Mutational analysis of a nanobody designed against an ArpU family transcriptional regulator

Target, an ArpU family transcriptional regulator (possibly a single domain of it): MTAEQLSFMDPVDARAVRKIVIKELKDYRALKVQMENKRECESAGMSLFPSLRDSHNINELKVKQMERALQNSLDDLERLIIEKKYLTASTVKDISIYIDLGIKKNTYYELKKRAIYRLATALGII

Starting nanobody, numbered sequentially along the chain: QVQLVETGGGLVQPGGSLRLSCTASGFTFGGDITTWYRQAPGKQRELVAVISTLTNFINYTDSVRGRFTISRDNTKNMVYLQMNSLKPEDTAVYYCNVVSPSSWGQGTQVTVSS

A model of the two together, with the target as the first chain:
Amino acid sequence: MTAEQLSFMDPVDARAVRKIVIKELKDYRALKVQMENKRECESAGMSLFPSLRDSHNINELKVKQMERALQNSLDDLERLIIEKKYLTASTVKDISIYIDLGIKKNTYYELKKRAIYRLATALGII
Amino acid sequence: QVQLVETGGGLVQPGGSLRLSCTASGFTFGGDITTWYRQAPGKQRELVAVISTLTNFINYTDSVRGRFTISRDNTKNMVYLQMNSLKPEDTAVYYCNVVSPSSWGQGTQVTVSS
Repeated sequence: MTAEQLSFMDPVDARAVRKIVIKELKDYRALKVQMENKRECESAGMSLFPSLRDSHNINELKVKQMERALQNSLDDLERLIIEKKYLTASTVKDISIYIDLGIKKNTYYELKKRAIYRLATALGII
Repeated sequence: QVQLVETGGGLVQPGGSLRLSCTASGFTFGGDITTWYRQAPGKQRELVAVISTLTNFINYTDSVRGRFTISRDNTKNMVYLQMNSLKPEDTAVYYCNVVSPSSWGQGTQVTVSS
């Protein structure tokens, strides 16, 4: 990263970036289920549950963009950390993940932070 | 309660093949991340292969890439590790692991010896 590139980086609230990316990752889990249910209902010509919002086109784009970011913007270990922490159905503690991976605590958190920032960049959040 | 069982280990000559299986009770592989690890005597546990149905992602550590293949059979609710072109350095206890909740099997011994 050049000095010019560093001068273009805005001072961004790291907590805000983390909160937004984590929310989008958790929403992605639910949106994948929503898309599958929608395909099933369209195939059957039915509507099974009421909808308070009509935003399925936006949700489909969000899923596709998140998948592209996860597949293409992260190193392998970064992707594995994000998947284990945020994309499983159950809450998983950070310590369980880095112990299972055999990496040190500080390294785990550095990789997780870097992965979150790479996702934020890929999604245009920053 | 999730329980995992690894099978398929054994003694094999260099250049040989084995297929490891991970079977589960109380768990369905189709919604999680399954990782194969191995641990040789006196060494730290190392990741070998991962399969994620969450993002359709498969990956391997460099030392096994091209020789090992991880796969899943939904009809049998099993995850496999096909190990080809085995080398003495592949000798280890092999474990499968899932994340939600973190669960491990007891392992299956693989020994590659001339």

All structures and binding outcomes described here are computational predictions, and none has been measured.

Gly30Arg changes a CDR1 residue that has no steady contact with the target. Its predicted consequence is weakened binding relative to the starting design, the initial baseline. The mutant cannot be placed reliably on the target. Contacts do not explain this, although the loop may need glycine's flexibility.

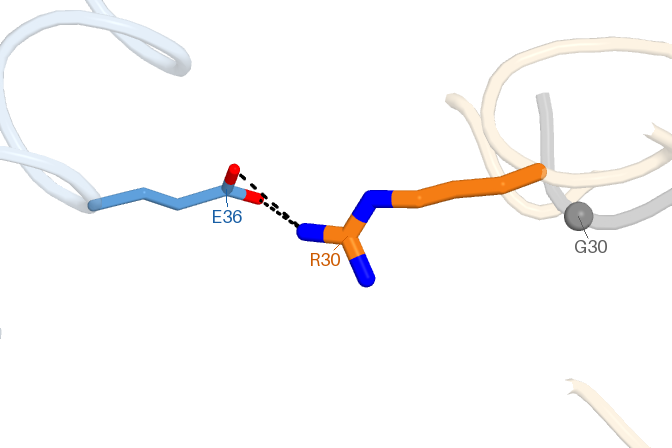
Gly30Arg is shown near target Glu36, with the old residue in gray, the new side chain in orange and the target in blue. Throughout, dashed lines are the polar contacts of just the one model drawn; the discussion ignores those that don't recur across predictions.

Pro101Asn replaces a CDR3 proline that also lacks a steady target contact. The computed effect on binding is unfavorable. No dependable complex emerges, and there is no lost contact to account for it. Proline restricts the backbone and may help position its neighbors in the loop.

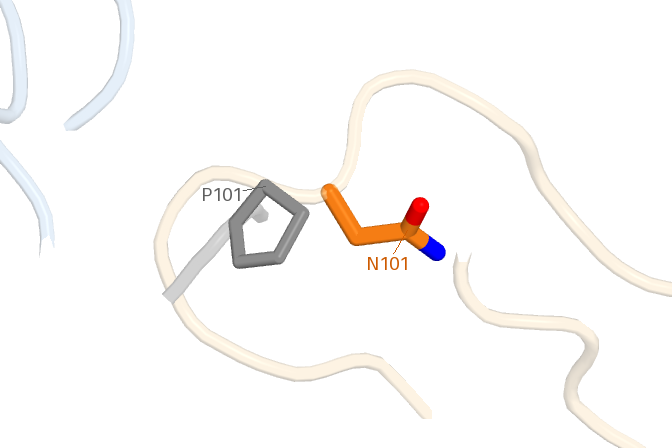
Pro101Asn is shown with no target residue close enough to be drawn.

Phe57Asp/Ser100Arg/Ser102Glu introduces three charges. In the baseline, Phe57 of CDR2 rests against target Arg79, while in CDR3 Ser100 grazes target Thr88, Ala89, Ser90 and Val92, and Ser102 hydrogen-bonds to target Asp100. With these mutations, the nanobody is predicted to bind worse. Its placement becomes uncertain. Loss of the aromatic ring, crowding by arginine or repulsion between Glu102 and target Asp100 could each contribute.

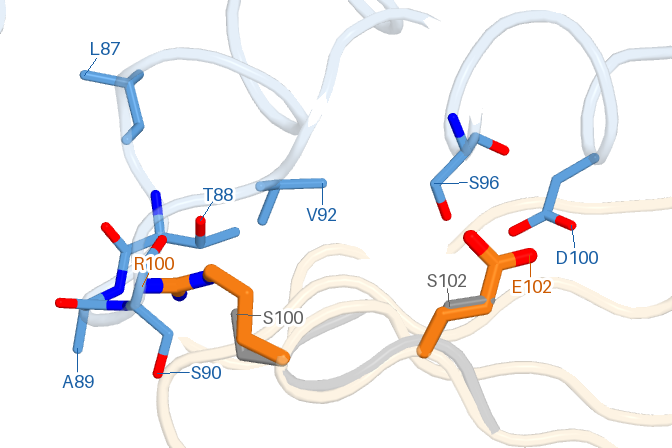
Ser100Arg and Ser102Glu are overlaid on the baseline pose near target Thr88, Ser90, Val92 and Asp100.

Ser100Glu alters only the serine that skims the target loop from Thr88 to Val92. The modelled consequence is weakened binding. No convincing bound arrangement is found, suggesting that a longer, charged side chain fits poorly beside this loop.

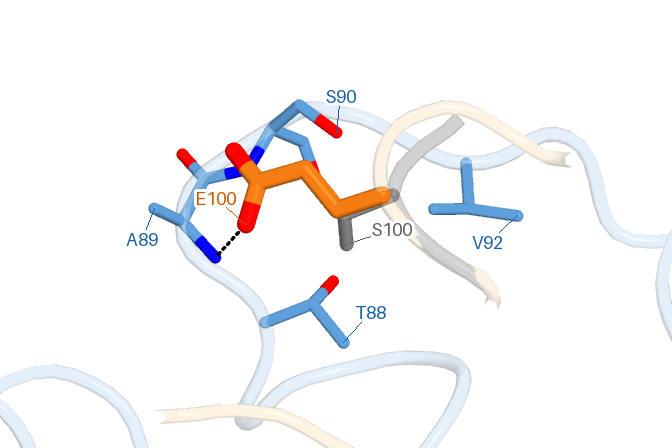
Ser100Glu is shown with target Thr88, Ala89, Ser90 and Val92.

Thr35Lys/Asn59Leu/Ser100Pro combines another mutation of that serine with changes to Thr35 of CDR1, which lightly contacts target Lys84, and Asn59 of CDR2, which hydrogen-bonds to target Asp76. The prediction for binding is unfavorable. The model does not settle on a complex. Lys35 would bring like charges together, Leu59 cannot form the side-chain hydrogen bond, and Pro100 could distort CDR3, but these effects cannot be separated.

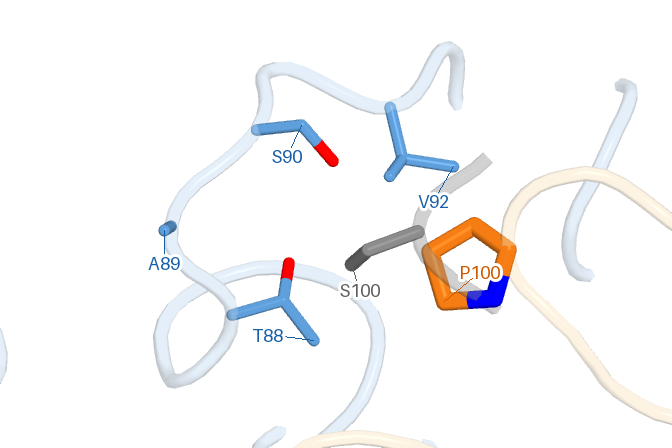
Ser100Pro is shown beside target Thr88, Ala89, Ser90 and Val92.

Asp32Glu/Leu54Tyr/Ser100Leu enlarges a residue in each CDR. Binder Asp32 brushes target Thr88, Leu54 lies against target Leu87 and makes a backbone hydrogen bond to target Lys32, and Ser100 borders the target loop. If these mutations are made, the nanobody is expected to bind worse. No trustworthy pose results. Added bulk near target Leu87 and Thr88 is a plausible cause, though no single mutation can be blamed.

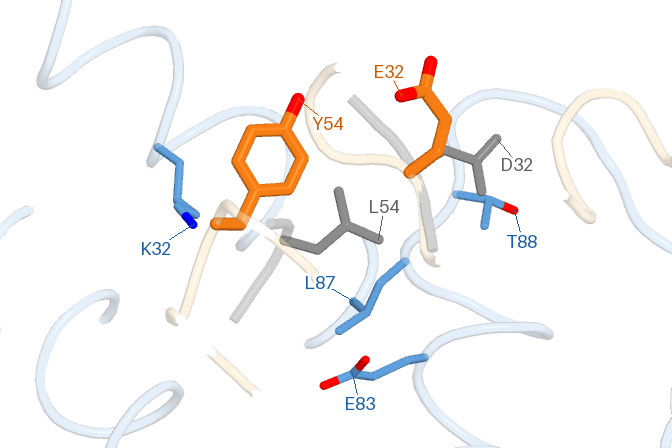
Leu54Tyr and Asp32Glu are overlaid on the baseline pose with target Lys32, Glu83, Leu87 and Thr88.

Thr55Asn changes a CDR2 residue that both packs against and hydrogen-bonds to target Glu83, while its backbone bonds to target Gln71. The predicted consequence is weakened binding. The mutant has no well-defined position on the target. Asparagine remains polar but lacks threonine's methyl group and branching next to the backbone, so shape may matter here.

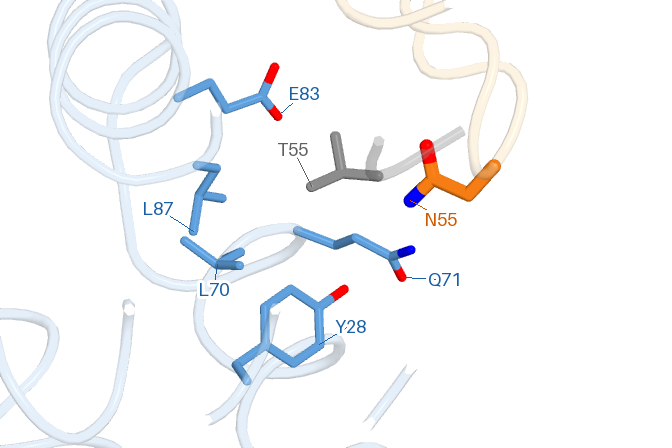
Thr55Asn is overlaid on the baseline pose among target Tyr28, Leu70, Gln71, Glu83 and Leu87.

Thr35Ser/Ser100Leu/Ser102Leu alters the light contacts of Thr35 with target Lys84 and of Ser100 with the target loop, along with the hydrogen bond from Ser102 to target Asp100. The computed effect on binding is unfavorable. The complex is too uncertain to inspect. Leu102 would put a nonpolar group beside a carboxylate, a possible cost that is not isolated from the other two mutations.

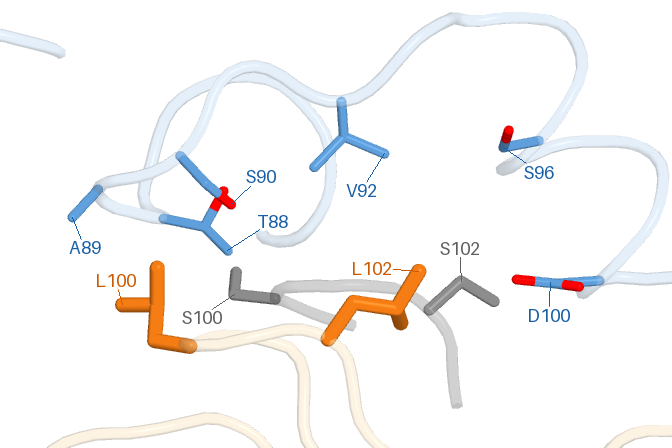
Ser100Leu and Ser102Leu are shown with target Thr88, Ser90, Val92, Ser96 and Asp100.

Val99Gly removes a CDR3 side chain that nestles against target Lys84, Thr88 and Val92. With this mutation, the nanobody is predicted to bind worse. No reliable binding mode remains. Glycine probably leaves this nonpolar contact unfilled and may also loosen the loop.

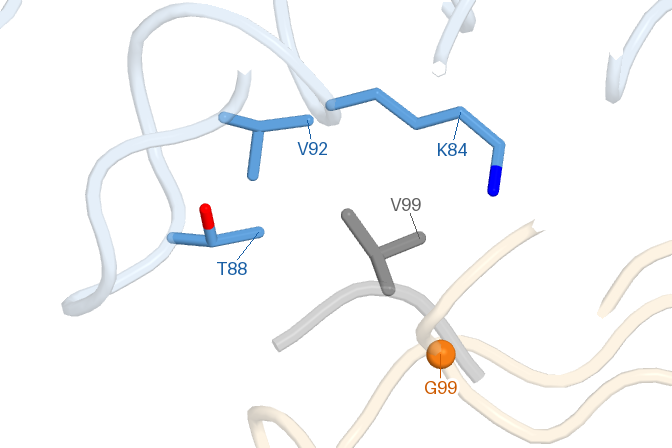
Val99Gly is shown with target Lys84, Thr88 and Val92.

Ser100Ile puts a branched, nonpolar residue where serine grazes target Thr88, Ala89, Ser90 and Val92. The modelled consequence is weakened binding. Again, no credible complex is obtained. Since glutamate and isoleucine each fare poorly as single mutations, the position may need serine's small size or its hydroxyl.

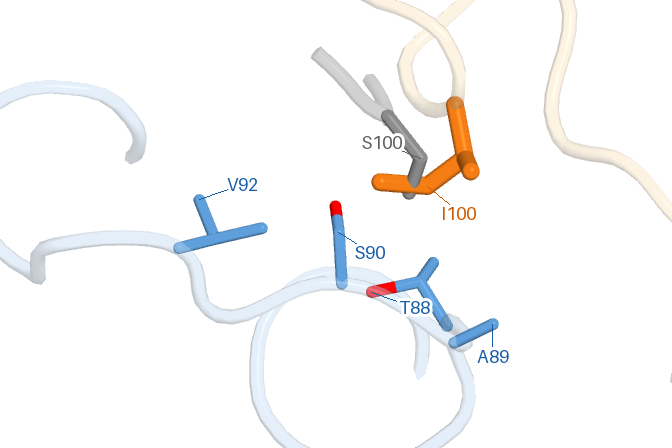
Ser100Ile is shown beside target Thr88, Ala89, Ser90 and Val92.

Thr55Ile replaces the threonine that contacts target Glu83 and Gln71. The prediction for binding is favorable, and this mutant becomes the baseline. Ile55 gives up the hydrogen bond to Glu83 but keeps the backbone bond to Gln71 and packs against target Tyr28, Leu70, Arg79 and Glu83. Binder Leu54 gains packing and a backbone hydrogen bond with target Tyr28, and binder Asn56 bonds to target Glu67. Unlike asparagine, isoleucine preserves threonine's branching, and its extra nonpolar surface probably fills the space between these target side chains.

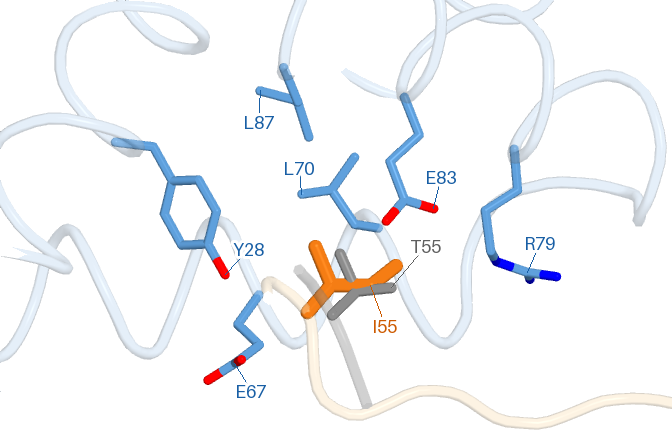
Thr55Ile is shown among target Tyr28, Glu67, Leu70, Arg79, Glu83 and Leu87.

Thr53Asp changes a CDR2 residue with no steady target contact. If it is added, the nanobody is expected to bind better, and it is carried forward with Ile55. The backbone of Asp53 hydrogen-bonds to target Lys32. Binder Leu54 shifts its packing from target Tyr28 and Lys32 to Glu83 and Thr88, while a hydrogen bond between binder Ser100 and target Ser90 is lost. Because the new bond involves the backbone, the benefit may come from repositioning the loop more than from pairing charges.

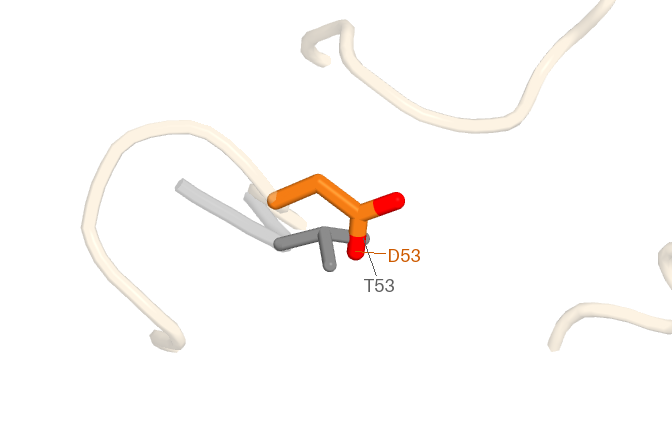
Thr53Asp is shown with no target residue near enough to be drawn.

Phe57Trp enlarges the ring that now lies against target Gln71 and Arg79. The predicted consequence is roughly preserved binding, so the baseline keeps Phe57. Trp57 contacts target Asp76, Arg79 and Leu80. Binder Thr35 gains a hydrogen bond to target Lys84, and framework Tyr37 packs against target Asp100. However, binder Asp53 loses its bond to target Lys32, and Leu54 returns to target Tyr28 at the expense of Glu83 and Thr88. These gains and losses appear to offset each other.

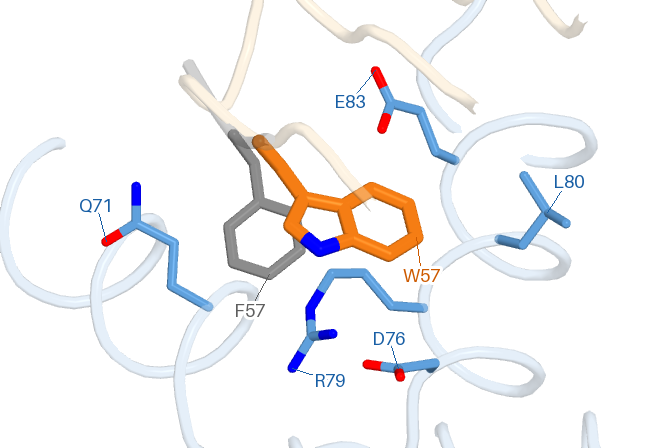
Phe57Trp is shown with target Gln71, Asp76, Arg79, Leu80 and Glu83.

Asp32Thr/Ile55Thr/Phe57Trp pairs the same ring enlargement with a return to threonine at position 55 and a change in CDR1. In the baseline, binder Asp32 has no steady contact, Ile55 touches target Tyr28, Leu70, Gln71, Arg79 and Glu83, and Phe57 touches target Gln71 and Arg79. The computed effect on binding is favorable, and all three mutations join Asp53 in the new baseline.

Thr55 packs against target Tyr28 and Glu83 and hydrogen-bonds to Arg79 and Glu83, while Trp57 covers target Arg79, Leu80 and Glu83. Thr32 makes no steady contact. The Thr35 and Tyr37 contacts seen with Phe57Trp alone recur, and binder Ile33 moves from target Glu83 to Lys84. The backbone bonds from binder Asp53 to target Lys32 and from Leu54 to target Tyr28 disappear. Tryptophan alone was neutral, so the gain seems to require at least one of the other mutations. One possibility is that the smaller Thr55 leaves room for the larger ring while restoring polar contacts.

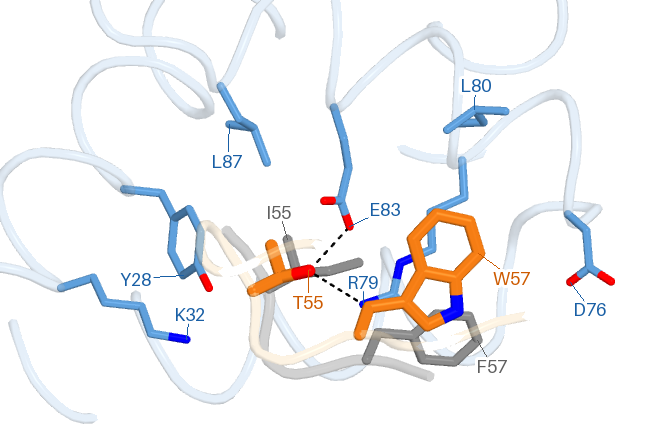
Ile55Thr and Phe57Trp are shown with target Tyr28, Asp76, Arg79, Leu80 and Glu83.

Thr55Ala/Asn59Phe/Val99Arg affects the hydrogen bonds of Thr55 with target Arg79 and Glu83, the bond of Asn59 with target Asp76, and the packing of Val99 against target Lys84 and Val92. With these mutations, the nanobody is predicted to bind far worse. No dependable pose is recovered. Two polar side chains are removed and a positive charge is brought toward target Lys84, any of which could contribute.

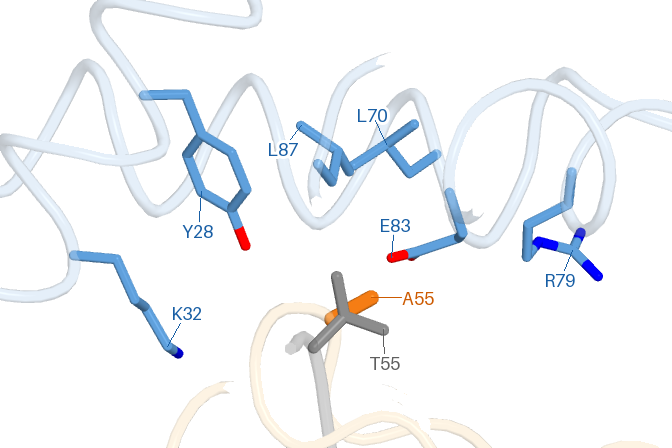
Thr55Ala is shown with target Tyr28, Leu70, Arg79, Glu83 and Leu87.

Ser52Glu/Trp57Leu/Val99Ile changes Ser52 of CDR2, which hydrogen-bonds to target Glu83, the tryptophan over target Arg79, Leu80 and Glu83, and the valine against target Lys84 and Val92. The modelled consequence is greatly weakened binding. The bound arrangement is unresolved. Glu52 could repel target Glu83, and leucine offers less surface than tryptophan. The conservative Val99Ile cannot be judged separately.

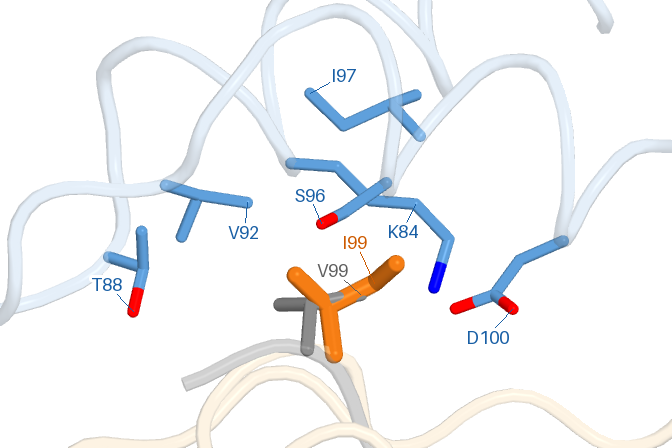
Val99Ile is shown with target Lys84, Thr88, Val92, Ser96 and Asp100.

Trp57Lys changes only the ring that covers target Arg79, Leu80 and Glu83. The prediction for binding is strongly unfavorable. The mutant cannot be positioned with confidence. Lysine lacks a broad, flat surface and may be repelled by target Arg79. Together with the tolerance of phenylalanine and tryptophan, this suggests a preference for an aromatic residue.

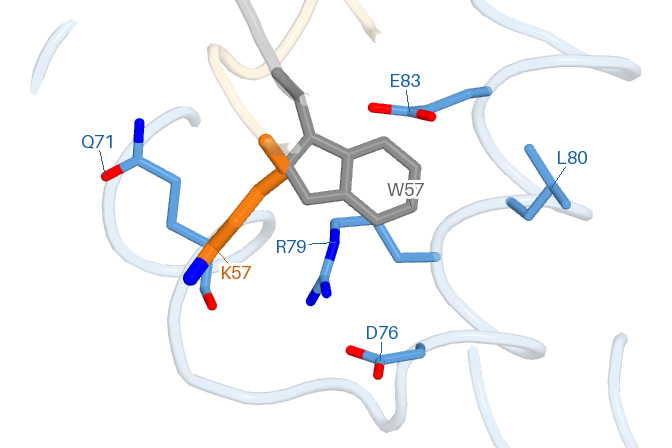
Trp57Lys is shown with target Gln71, Asp76, Arg79, Leu80 and Glu83.

The best design overall is Asp32Thr/Thr53Asp/Phe57Trp, with position 55 back at its original threonine. Its interface is modelled with confidence, and it is predicted to bind far better than the starting nanobody.

Final nanobody: QVQLVETGGGLVQPGGSLRLSCTASGFTFGGTITTWYRQAPGKQRELVAVISDLTNWINYTDSVRGRFTISRDNTKNMVYLQMNSLKPEDTAVYYCNVVSPSSWGQGTQVTVSS

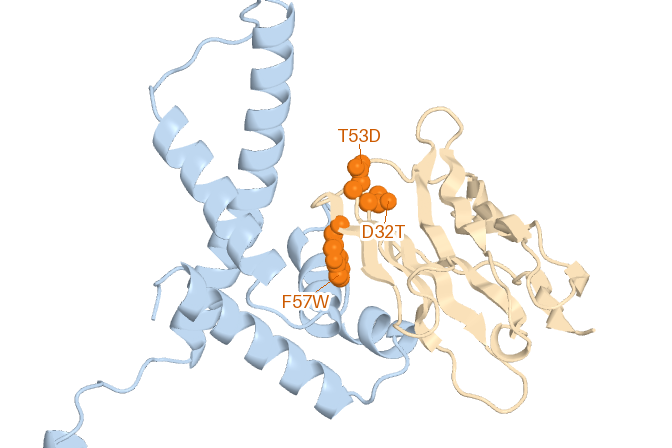
The final complex is shown with the target in pale blue, the nanobody in pale orange and side chains that differ from the start as orange spheres.

Along the target helix from Asp76 to Leu87, the predictions favor a mixture of packing and uncharged hydrogen-bonding groups. Binder position 57 suits an aromatic ring over target Arg79, with Leu47 and Val50 against nearby Leu80. Position 55 suits a branched residue, isoleucine alongside Phe57 or threonine in the final combination. Binder Ser52, Asn59 and Thr35 bond to target Glu83, Asp76 and Lys84, respectively, while Ile33, Leu54 and Val99 supply nonpolar contacts with target Lys84, Leu87, Thr88 and Val92.

Target Asp100 is a second focus, hydrogen-bonded by binder Asn97, Ser102 and Trp104, and through its backbone by framework Tyr37 and Arg45. The predictions also favor a small serine at binder position 100, which bonds to target Ser90, and retaining binder Gly30, Asp53 and Pro101, perhaps for loop shape. They disfavor bulk at binder position 100, glycine at 99, asparagine at 55 and lysine at 57. Placing like charges beside target Glu83, Lys84 or Asp100 also appears unfavorable, although that evidence comes only from combined mutations.